# Nanobody variants against an Actinomycetota virulence factor domain-containing protein

The starting design is a 119-residue nanobody modelled across the helices and strands of its target, a virulence factor domain-containing protein from Actinomycetota. All structures and binding effects here are computed, not measured.

Target sequence: MVTIFWRDIPAQVRADTADGDTERLLLEPRFQHAIDRAATVAGLTDTHSYVAQWRRESAGIDGEPAAAAHARAAELDRAYPRDRLEALVANGGLEPPSPEPRSEEEQTHP

Starting design: QVQLVETGGGLVQPGGSLRLSCAASGFELRFNVMGWARQVPGKGLEWVSRISPYGVTHYQDSVKGRFTISRDNAKSTVYLQMNSLKPEDTAVYYCAKVDFDGEEAQVLWGQGTQVTVSS

The predicted pose of the binder on its target:
């Protein structure tokens, strides 16, 4: 499973099926609106600079790919409320520095 | 096989209008940021406009207010309406797909269509 980001703002979820198809889900429009605003704040509006900010995060899939993609999209909708997205926009699409993040375990669970 | 095919270029007088079309195939248009760039004679390749999956647009300052990018996802087509054309708009115009299916994002270009603005 792949989550597509522009800097630290998510935009899409993709899950490859066993038959070589790909389930694709756009996140809610507020994510793309945040990305476009963040690009303006960061001064990354020319094609080269804008394109260079897109990145992927890969993860394994347990169970049915379409269901996993929908679950991930729902998780992202909850994880990025309006105030988190506004903070990302104000910082040019990057997460602000955290004073003291919690240590991560090997499996990245708190 | 991703393919982008531009049409609608030609010769037009200053102050005239043209509408460029980009027929996209080999992917579902609705998931992609699309755009237009141009190769101006004596200058490098420069972006003109882009449009997000939800229709949010960006324009180069020199074309803002004169050019309008749009998309029709059902027809897999991107458009550039060019109004109030000037001689400095003379260029080869390329349709662009922002492609992030691979490890790194890149731009996939069409073949280009010539626009000539001359008296």

Numbering runs sequentially along each chain, without an antibody scheme. Residues belong to the binder unless marked as the target's.

In CDR1, Phe31 rests on a target strand. CDR2 lies along the helix bearing target Gln32, His33 and Asp36, with Arg50 reaching target Thr45 and Tyr50. CDR3 covers target Val51 and Trp54, while its Asp101 forms a salt bridge with target Arg14. Each variant is made from the best design so far, called the parent sequence, and compared with it.

## 1. R50M

Problem. With R50M, is the binder predicted to become less sticky toward the target?

Solution. Yes, less sticky. Methionine still touches target Tyr50, but cannot donate arginine's hydrogen bond to the backbone of target Thr45, which may explain the loss.

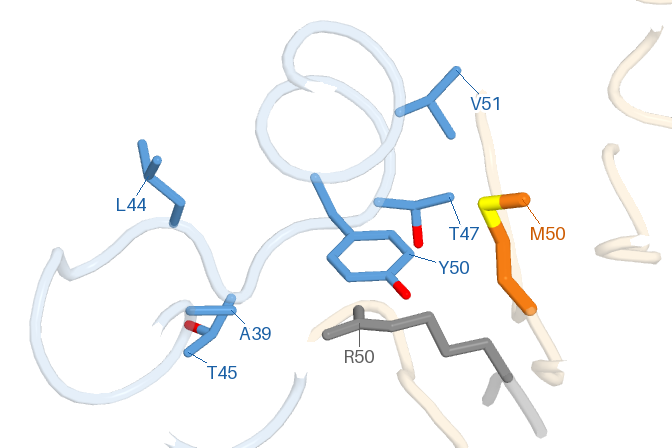
R50M near target Thr45, Thr47 and Tyr50, with the old side chain gray, the new one orange and target residues blue. In every panel, a dashed line is a polar contact in that particular model; the text goes by what most predictions agree on, which may be fewer bonds.

## 2. V56R

Problem. Tell me whether V56R gains or loses predicted affinity.

Solution. It gains affinity in the model and becomes the parent sequence. Like valine, arginine lies against target His33 and Asp36. Its charge may suit the aspartate, though no salt bridge appears. Contacts also shift elsewhere, with Val33 reaching target Tyr50, so the cause is uncertain.

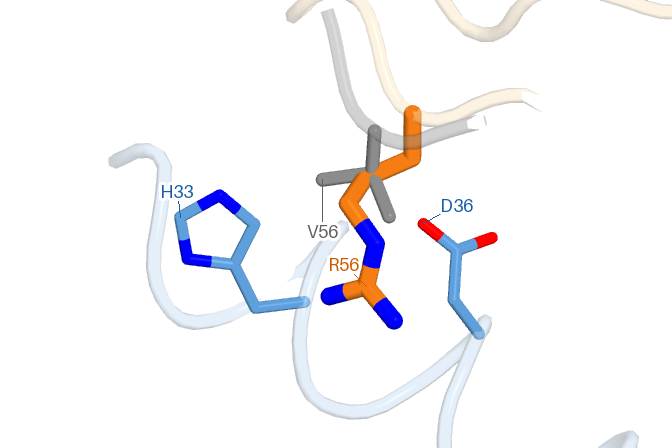
V56R beside target His33 and Asp36.

## 3. F31E

Problem. Is F31E expected to enhance binding?

Solution. No, it reduces predicted binding. The backbone hydrogen bond to target Gln12 and the contact with target Arg24 survive, but target Leu25 and Leu26 lose their partner. A carboxylate probably suits these leucines less than a nonpolar ring does.

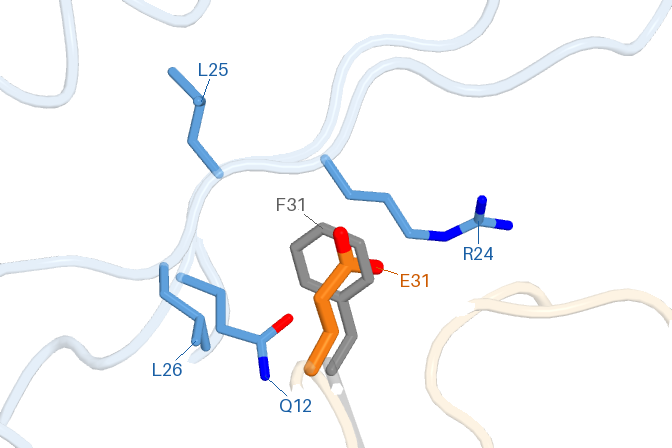
F31E beside target Gln12, Arg24, Leu25 and Leu26.

## 4. F31W

Problem. Does F31W make the modelled binder less sticky?

Solution. Yes, far less sticky. Tryptophan keeps all of phenylalanine's partners, so local contacts do not explain the drop. Its bulk may shift the binder, since Val33 leaves target Tyr50 and binder Arg56 leaves target Asp36.

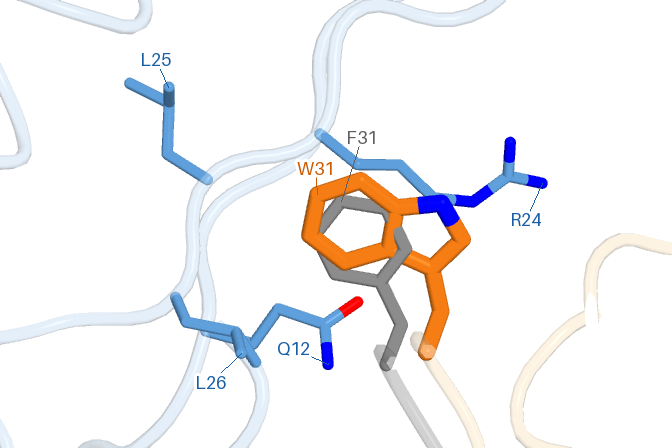
F31W among target Gln12, Arg24, Leu25 and Leu26.

## 5. R50I/D101Y

Problem. Does R50I/D101Y gain or lose computed affinity?

Solution. It loses a great deal. Isoleucine cannot reproduce Arg50's hydrogen bonds to target Thr45 and Thr47, nor can tyrosine replace Asp101's salt bridge with target Arg14. The complex cannot be modelled reliably, so the new contacts are unknown, and either substitution could be responsible.

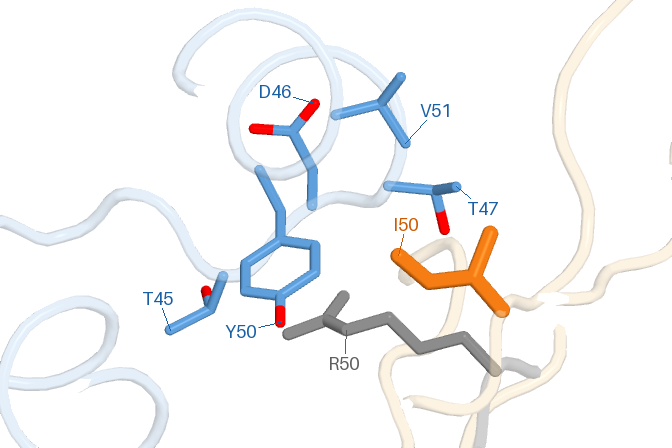
R50I near target Thr45, Thr47 and Tyr50.

## 6. R50M/F100S

Problem. Does R50M/F100S enhance predicted binding?

Solution. No, it reduces it sharply, leaving the binder's placement uncertain. Methionine lacks arginine's hydrogen-bond donors, and serine seems too small to cover target Ile4 and Trp54 as Phe100 does. R50M alone hurts an earlier parent sequence, but serine's share is not isolated.

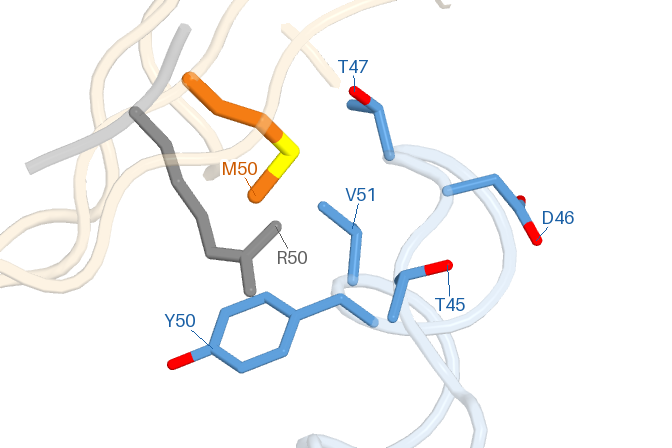
R50M near target Thr45, Thr47 and Tyr50.

## 7. R50N

Problem. With R50N, should we expect a less sticky binder?

Solution. Yes, it is predicted to be much less sticky. Asparagine only grazes target Thr47, giving up arginine's hydrogen bonds and its contact with target Tyr50. Polarity apparently counts for little here without reach.

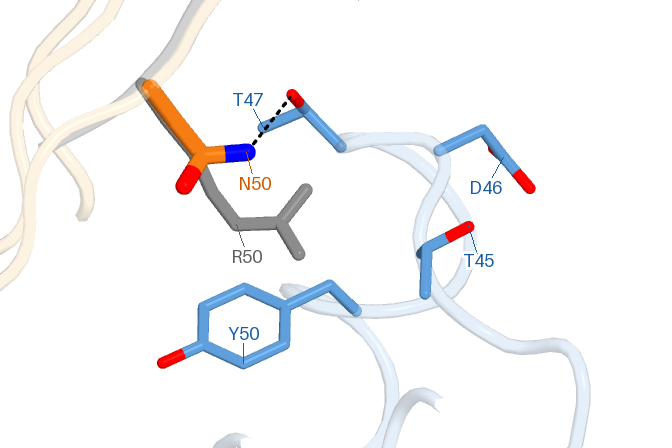
R50N near target Thr45, Asp46, Thr47 and Tyr50.

## 8. F100L

Problem. Tell me whether F100L gains or loses modelled affinity.

Solution. It gains modelled affinity, and F100L joins V56R in the parent sequence. Leucine keeps target Trp54 but leaves target Ile4, and its backbone bonds to target Arg14 instead of target Arg56. A smaller nonpolar side chain may let CDR3 settle better against the strands.

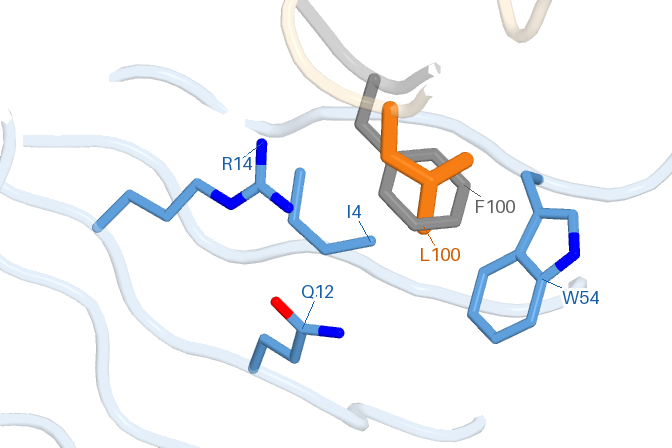
F100L among target Ile4, Gln12, Arg14 and Trp54.

## 9. F31S/D101Q

Problem. Is F31S/D101Q predicted to enhance binding?

Solution. No, predicted binding falls steeply. Serine keeps target Gln12 and Leu26 as partners but loses target Arg24 and Leu25. Neutral glutamine keeps the backbone bond to target Arg56 but forfeits the salt bridges Asp101 now makes with target Arg14 and Arg24. Both losses plausibly contribute.

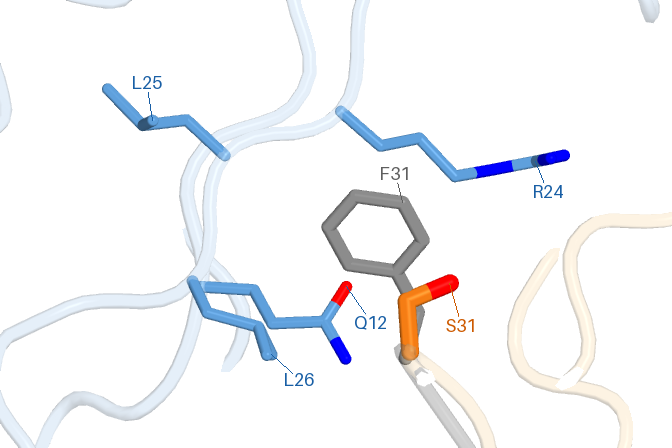
F31S beside target Gln12, Arg24, Leu25 and Leu26.

## 10. F31M/G102L

Problem. Does F31M/G102L leave the binder less sticky in the model?

Solution. No, about equally sticky, so the parent sequence stays. Flexible, nonpolar methionine covers target Arg24, Leu25 and Leu26 much as phenylalanine does. Position 102 bonds to target Arg56 through the backbone, which leucine does too.

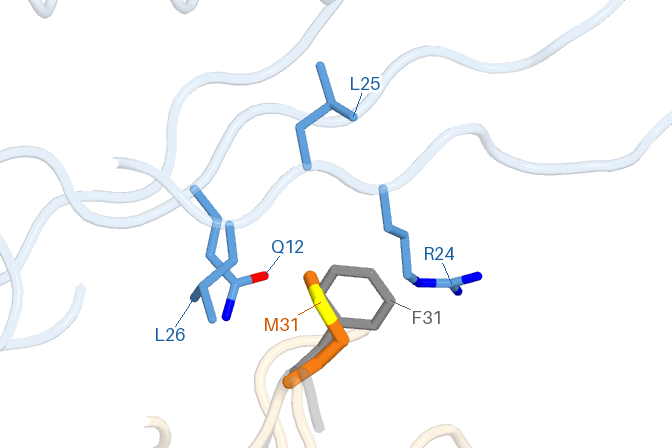
F31M among target Gln12, Arg24, Leu25 and Leu26.

## 11. Y54M/L100E

Problem. Does Y54M/L100E gain or lose predicted affinity?

Solution. It loses heavily. Methionine drops Tyr54's hydrogen bond to the backbone of target Leu27 and its contacts with target Leu26 and Glu28. Glutamate puts a charge against target Trp54, and the backbone bond to target Arg14 passes to Asp101. Either change could be costly.

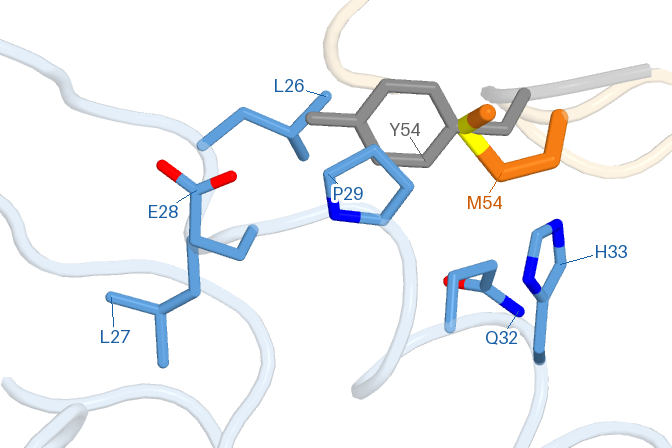
Y54M near target Leu26, Leu27, Glu28, Pro29 and Gln32.

## 12. R50K/L100P

Problem. Does R50K/L100P enhance computed binding?

Solution. No, it greatly reduces it, and no dependable arrangement of the complex emerges. Lysine keeps the charge but lacks arginine's broad hydrogen-bonding group. Proline constrains the backbone and has no amide hydrogen, which could disrupt bonding to target Arg14. Their effects cannot be separated.

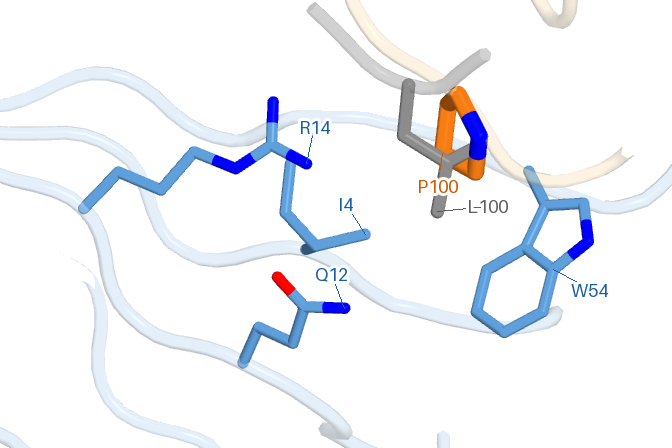
L100P near target Ile4, Gln12, Arg14 and Trp54.

## 13. V33I/R56I

Problem. With V33I/R56I, is the binder expected to become less sticky?

Solution. Yes, less sticky. Ile33 adds a contact with target Trp54, and Ile56 adds target Gln32 and His33. However, Ser52 loses its hydrogen bond to target Asp36, and Pro53 leaves target Gln32. The branched side chains may be displacing their neighbours.

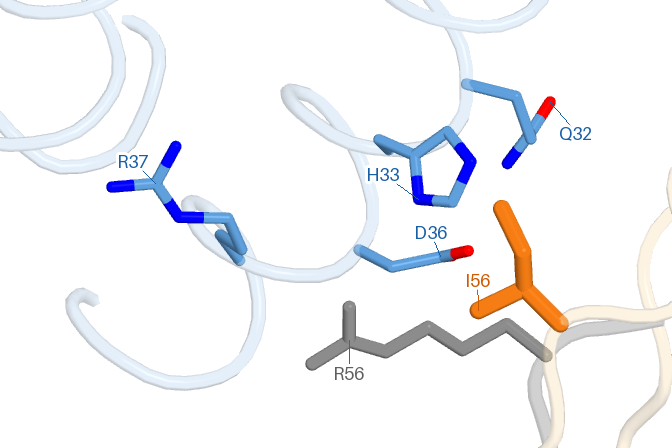
R56I beside target Gln32, His33, Asp36 and Arg37.

## 14. R56V

Problem. Tell me whether R56V gains or loses computed affinity.

Solution. Neither; computed affinity is about unchanged, and the parent sequence stays. Valine touches target Asp36 just as arginine does. With Leu100 present, arginine's advantage from variant 2 is no longer evident, so a positive charge here seems dispensable.

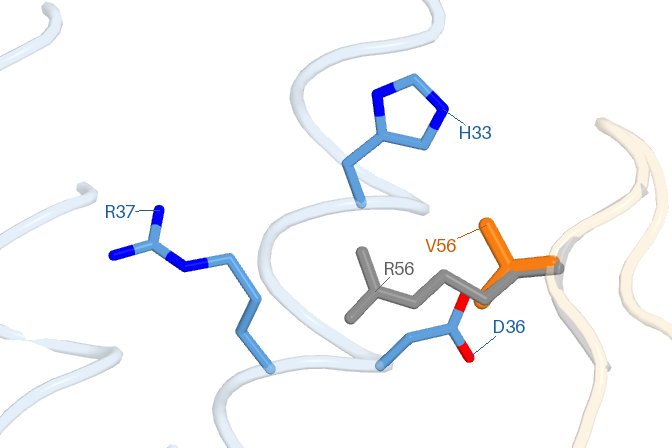
R56V beside target His33, Asp36 and Arg37.

## 15. P53K/L100Y

Problem. Is P53K/L100Y expected to enhance binding?

Solution. No, predicted binding is far weaker. Lysine keeps target Leu26 but loses target Gln32, and removes proline's restraint on CDR2. Tyrosine touches target Ile4 and Trp54 but lacks leucine's backbone bond to target Arg14. Either loop may fit less well.

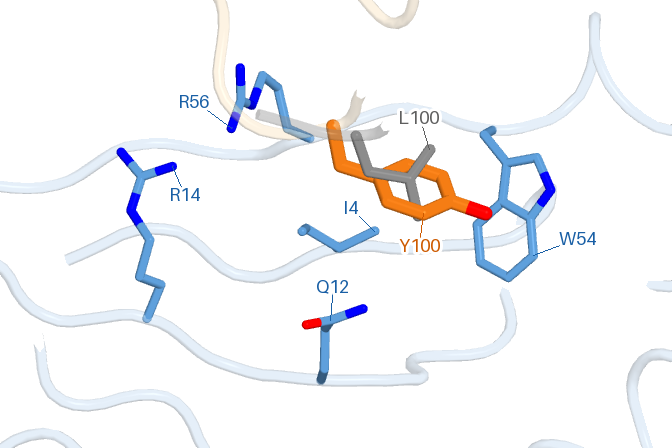
L100Y among target Ile4, Arg14, Trp54 and Arg56.

## 16. R50H

Problem. Does R50H make the modelled binder less sticky?

Solution. Yes, less sticky. Histidine keeps target Tyr50 and bonds to target Thr47, but misses the backbone of target Thr45. Both histidine and methionine retain the tyrosine contact and cost less than asparagine, hinting that this contact matters, although their parent sequences differ.

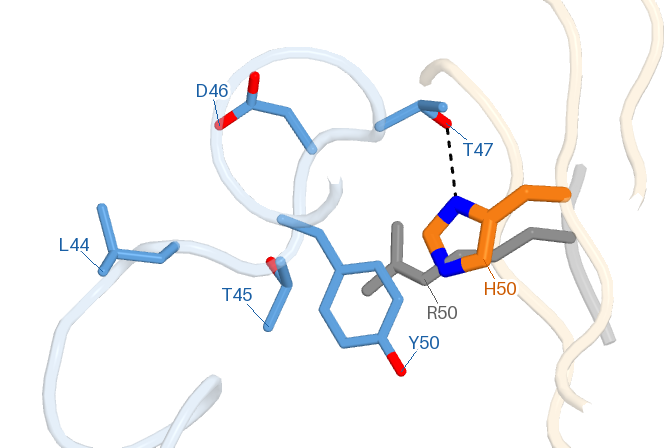
R50H near target Thr45, Thr47 and Tyr50.

## 17. S52A/R56V

Problem. Does S52A/R56V gain or lose predicted affinity?

Solution. It gains predicted affinity, and both substitutions enter the parent sequence. Alanine gives up serine's hydrogen bonds to target Gln32 and Asp36, only brushing the former, while Val56 lies against target Gln32, His33 and Asp36. Since R56V alone changes little, S52A appears to supply the gain, at least alongside valine. Removing the hydroxyl may let CDR2 sit more comfortably on the helix.

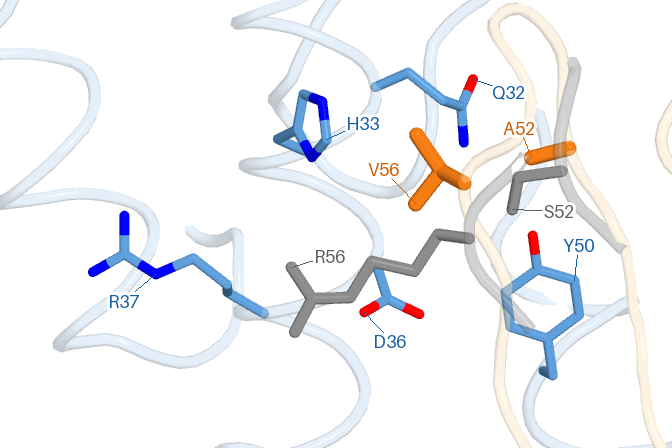
S52A/R56V near target Gln32, His33, Asp36 and Tyr50.

## 18. P53F

Problem. Does P53F enhance modelled binding?

Solution. No, modelled binding is essentially unaltered, and Pro53 stays. Phenylalanine keeps target Leu26 and Gln32 and adds target Ala11 and Trp54. Meanwhile Val56 leaves target His33 and Val107 leaves target Val51, so gains and losses may cancel.

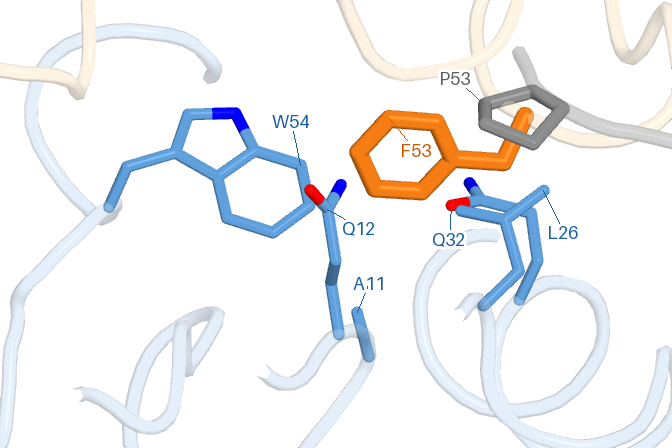
P53F among target Ala11, Leu26, Gln32 and Trp54.

## 19. A52I

Problem. With A52I, is the binder predicted to become less sticky?

Solution. Yes, less sticky. Where alanine skims target Gln32, isoleucine sets nonpolar bulk against charged target Asp36. Tyr54 loses some contact with target Leu27 and Val56 leaves target Gln32, suggesting that CDR2 is nudged out of place.

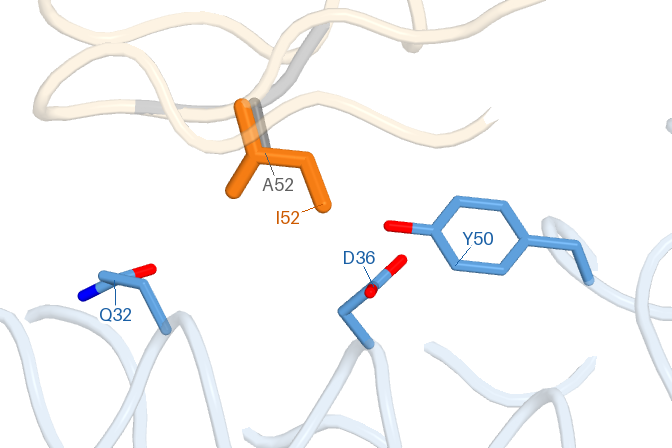
A52I beside target Gln32, Asp36 and Tyr50.

## What this target wants from a binder

The best design is variant 17, which differs from the start by S52A/F100L, position 56 having returned to valine. It is predicted to bind far better than the start, with a confidently modelled interface.

Final design: QVQLVETGGGLVQPGGSLRLSCAASGFELRFNVMGWARQVPGKGLEWVSRIAPYGVTHYQDSVKGRFTISRDNAKSTVYLQMNSLKPEDTAVYYCAKVDLDGEEAQVLWGQGTQVTVSS

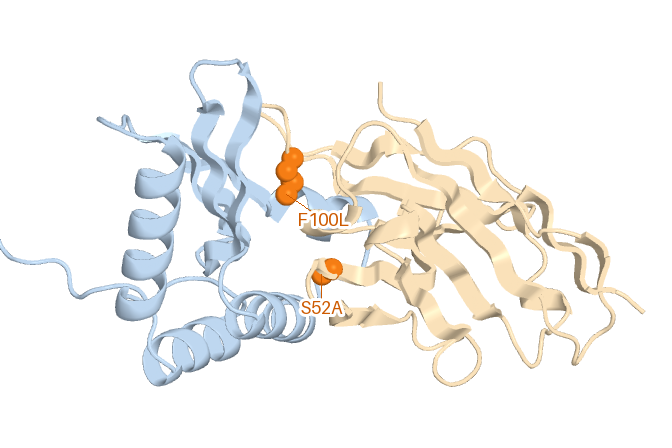
The final complex, with the target pale blue, the binder pale orange and the S52A/F100L side chains as orange spheres.

Along the target's strands, the predictions favor moderately sized nonpolar side chains: phenylalanine, or perhaps methionine, at binder position 31, and leucine at 100 against target Trp54. They also favor keeping Asp101 opposite target Arg14 and Arg24, and Tyr54 against the loop at target Leu27, although these positions change only in paired substitutions. Backbone hydrogen bonds from binder positions 100 to 102 complete this side of the interface.

Against the helices, the predictions favor Arg50, which rests on target Tyr50 even though its hydrogen bond to target Thr45 is absent from the final model, and a small alanine at 52. Position 53 accepts proline or phenylalanine, and 56 accepts valine or, alongside Ser52, arginine. The predictions disfavor replacing Arg50, putting glutamate or tryptophan at 31, and crowding position 52. Extra contacts alone do not ensure a predicted gain, because others can be lost nearby.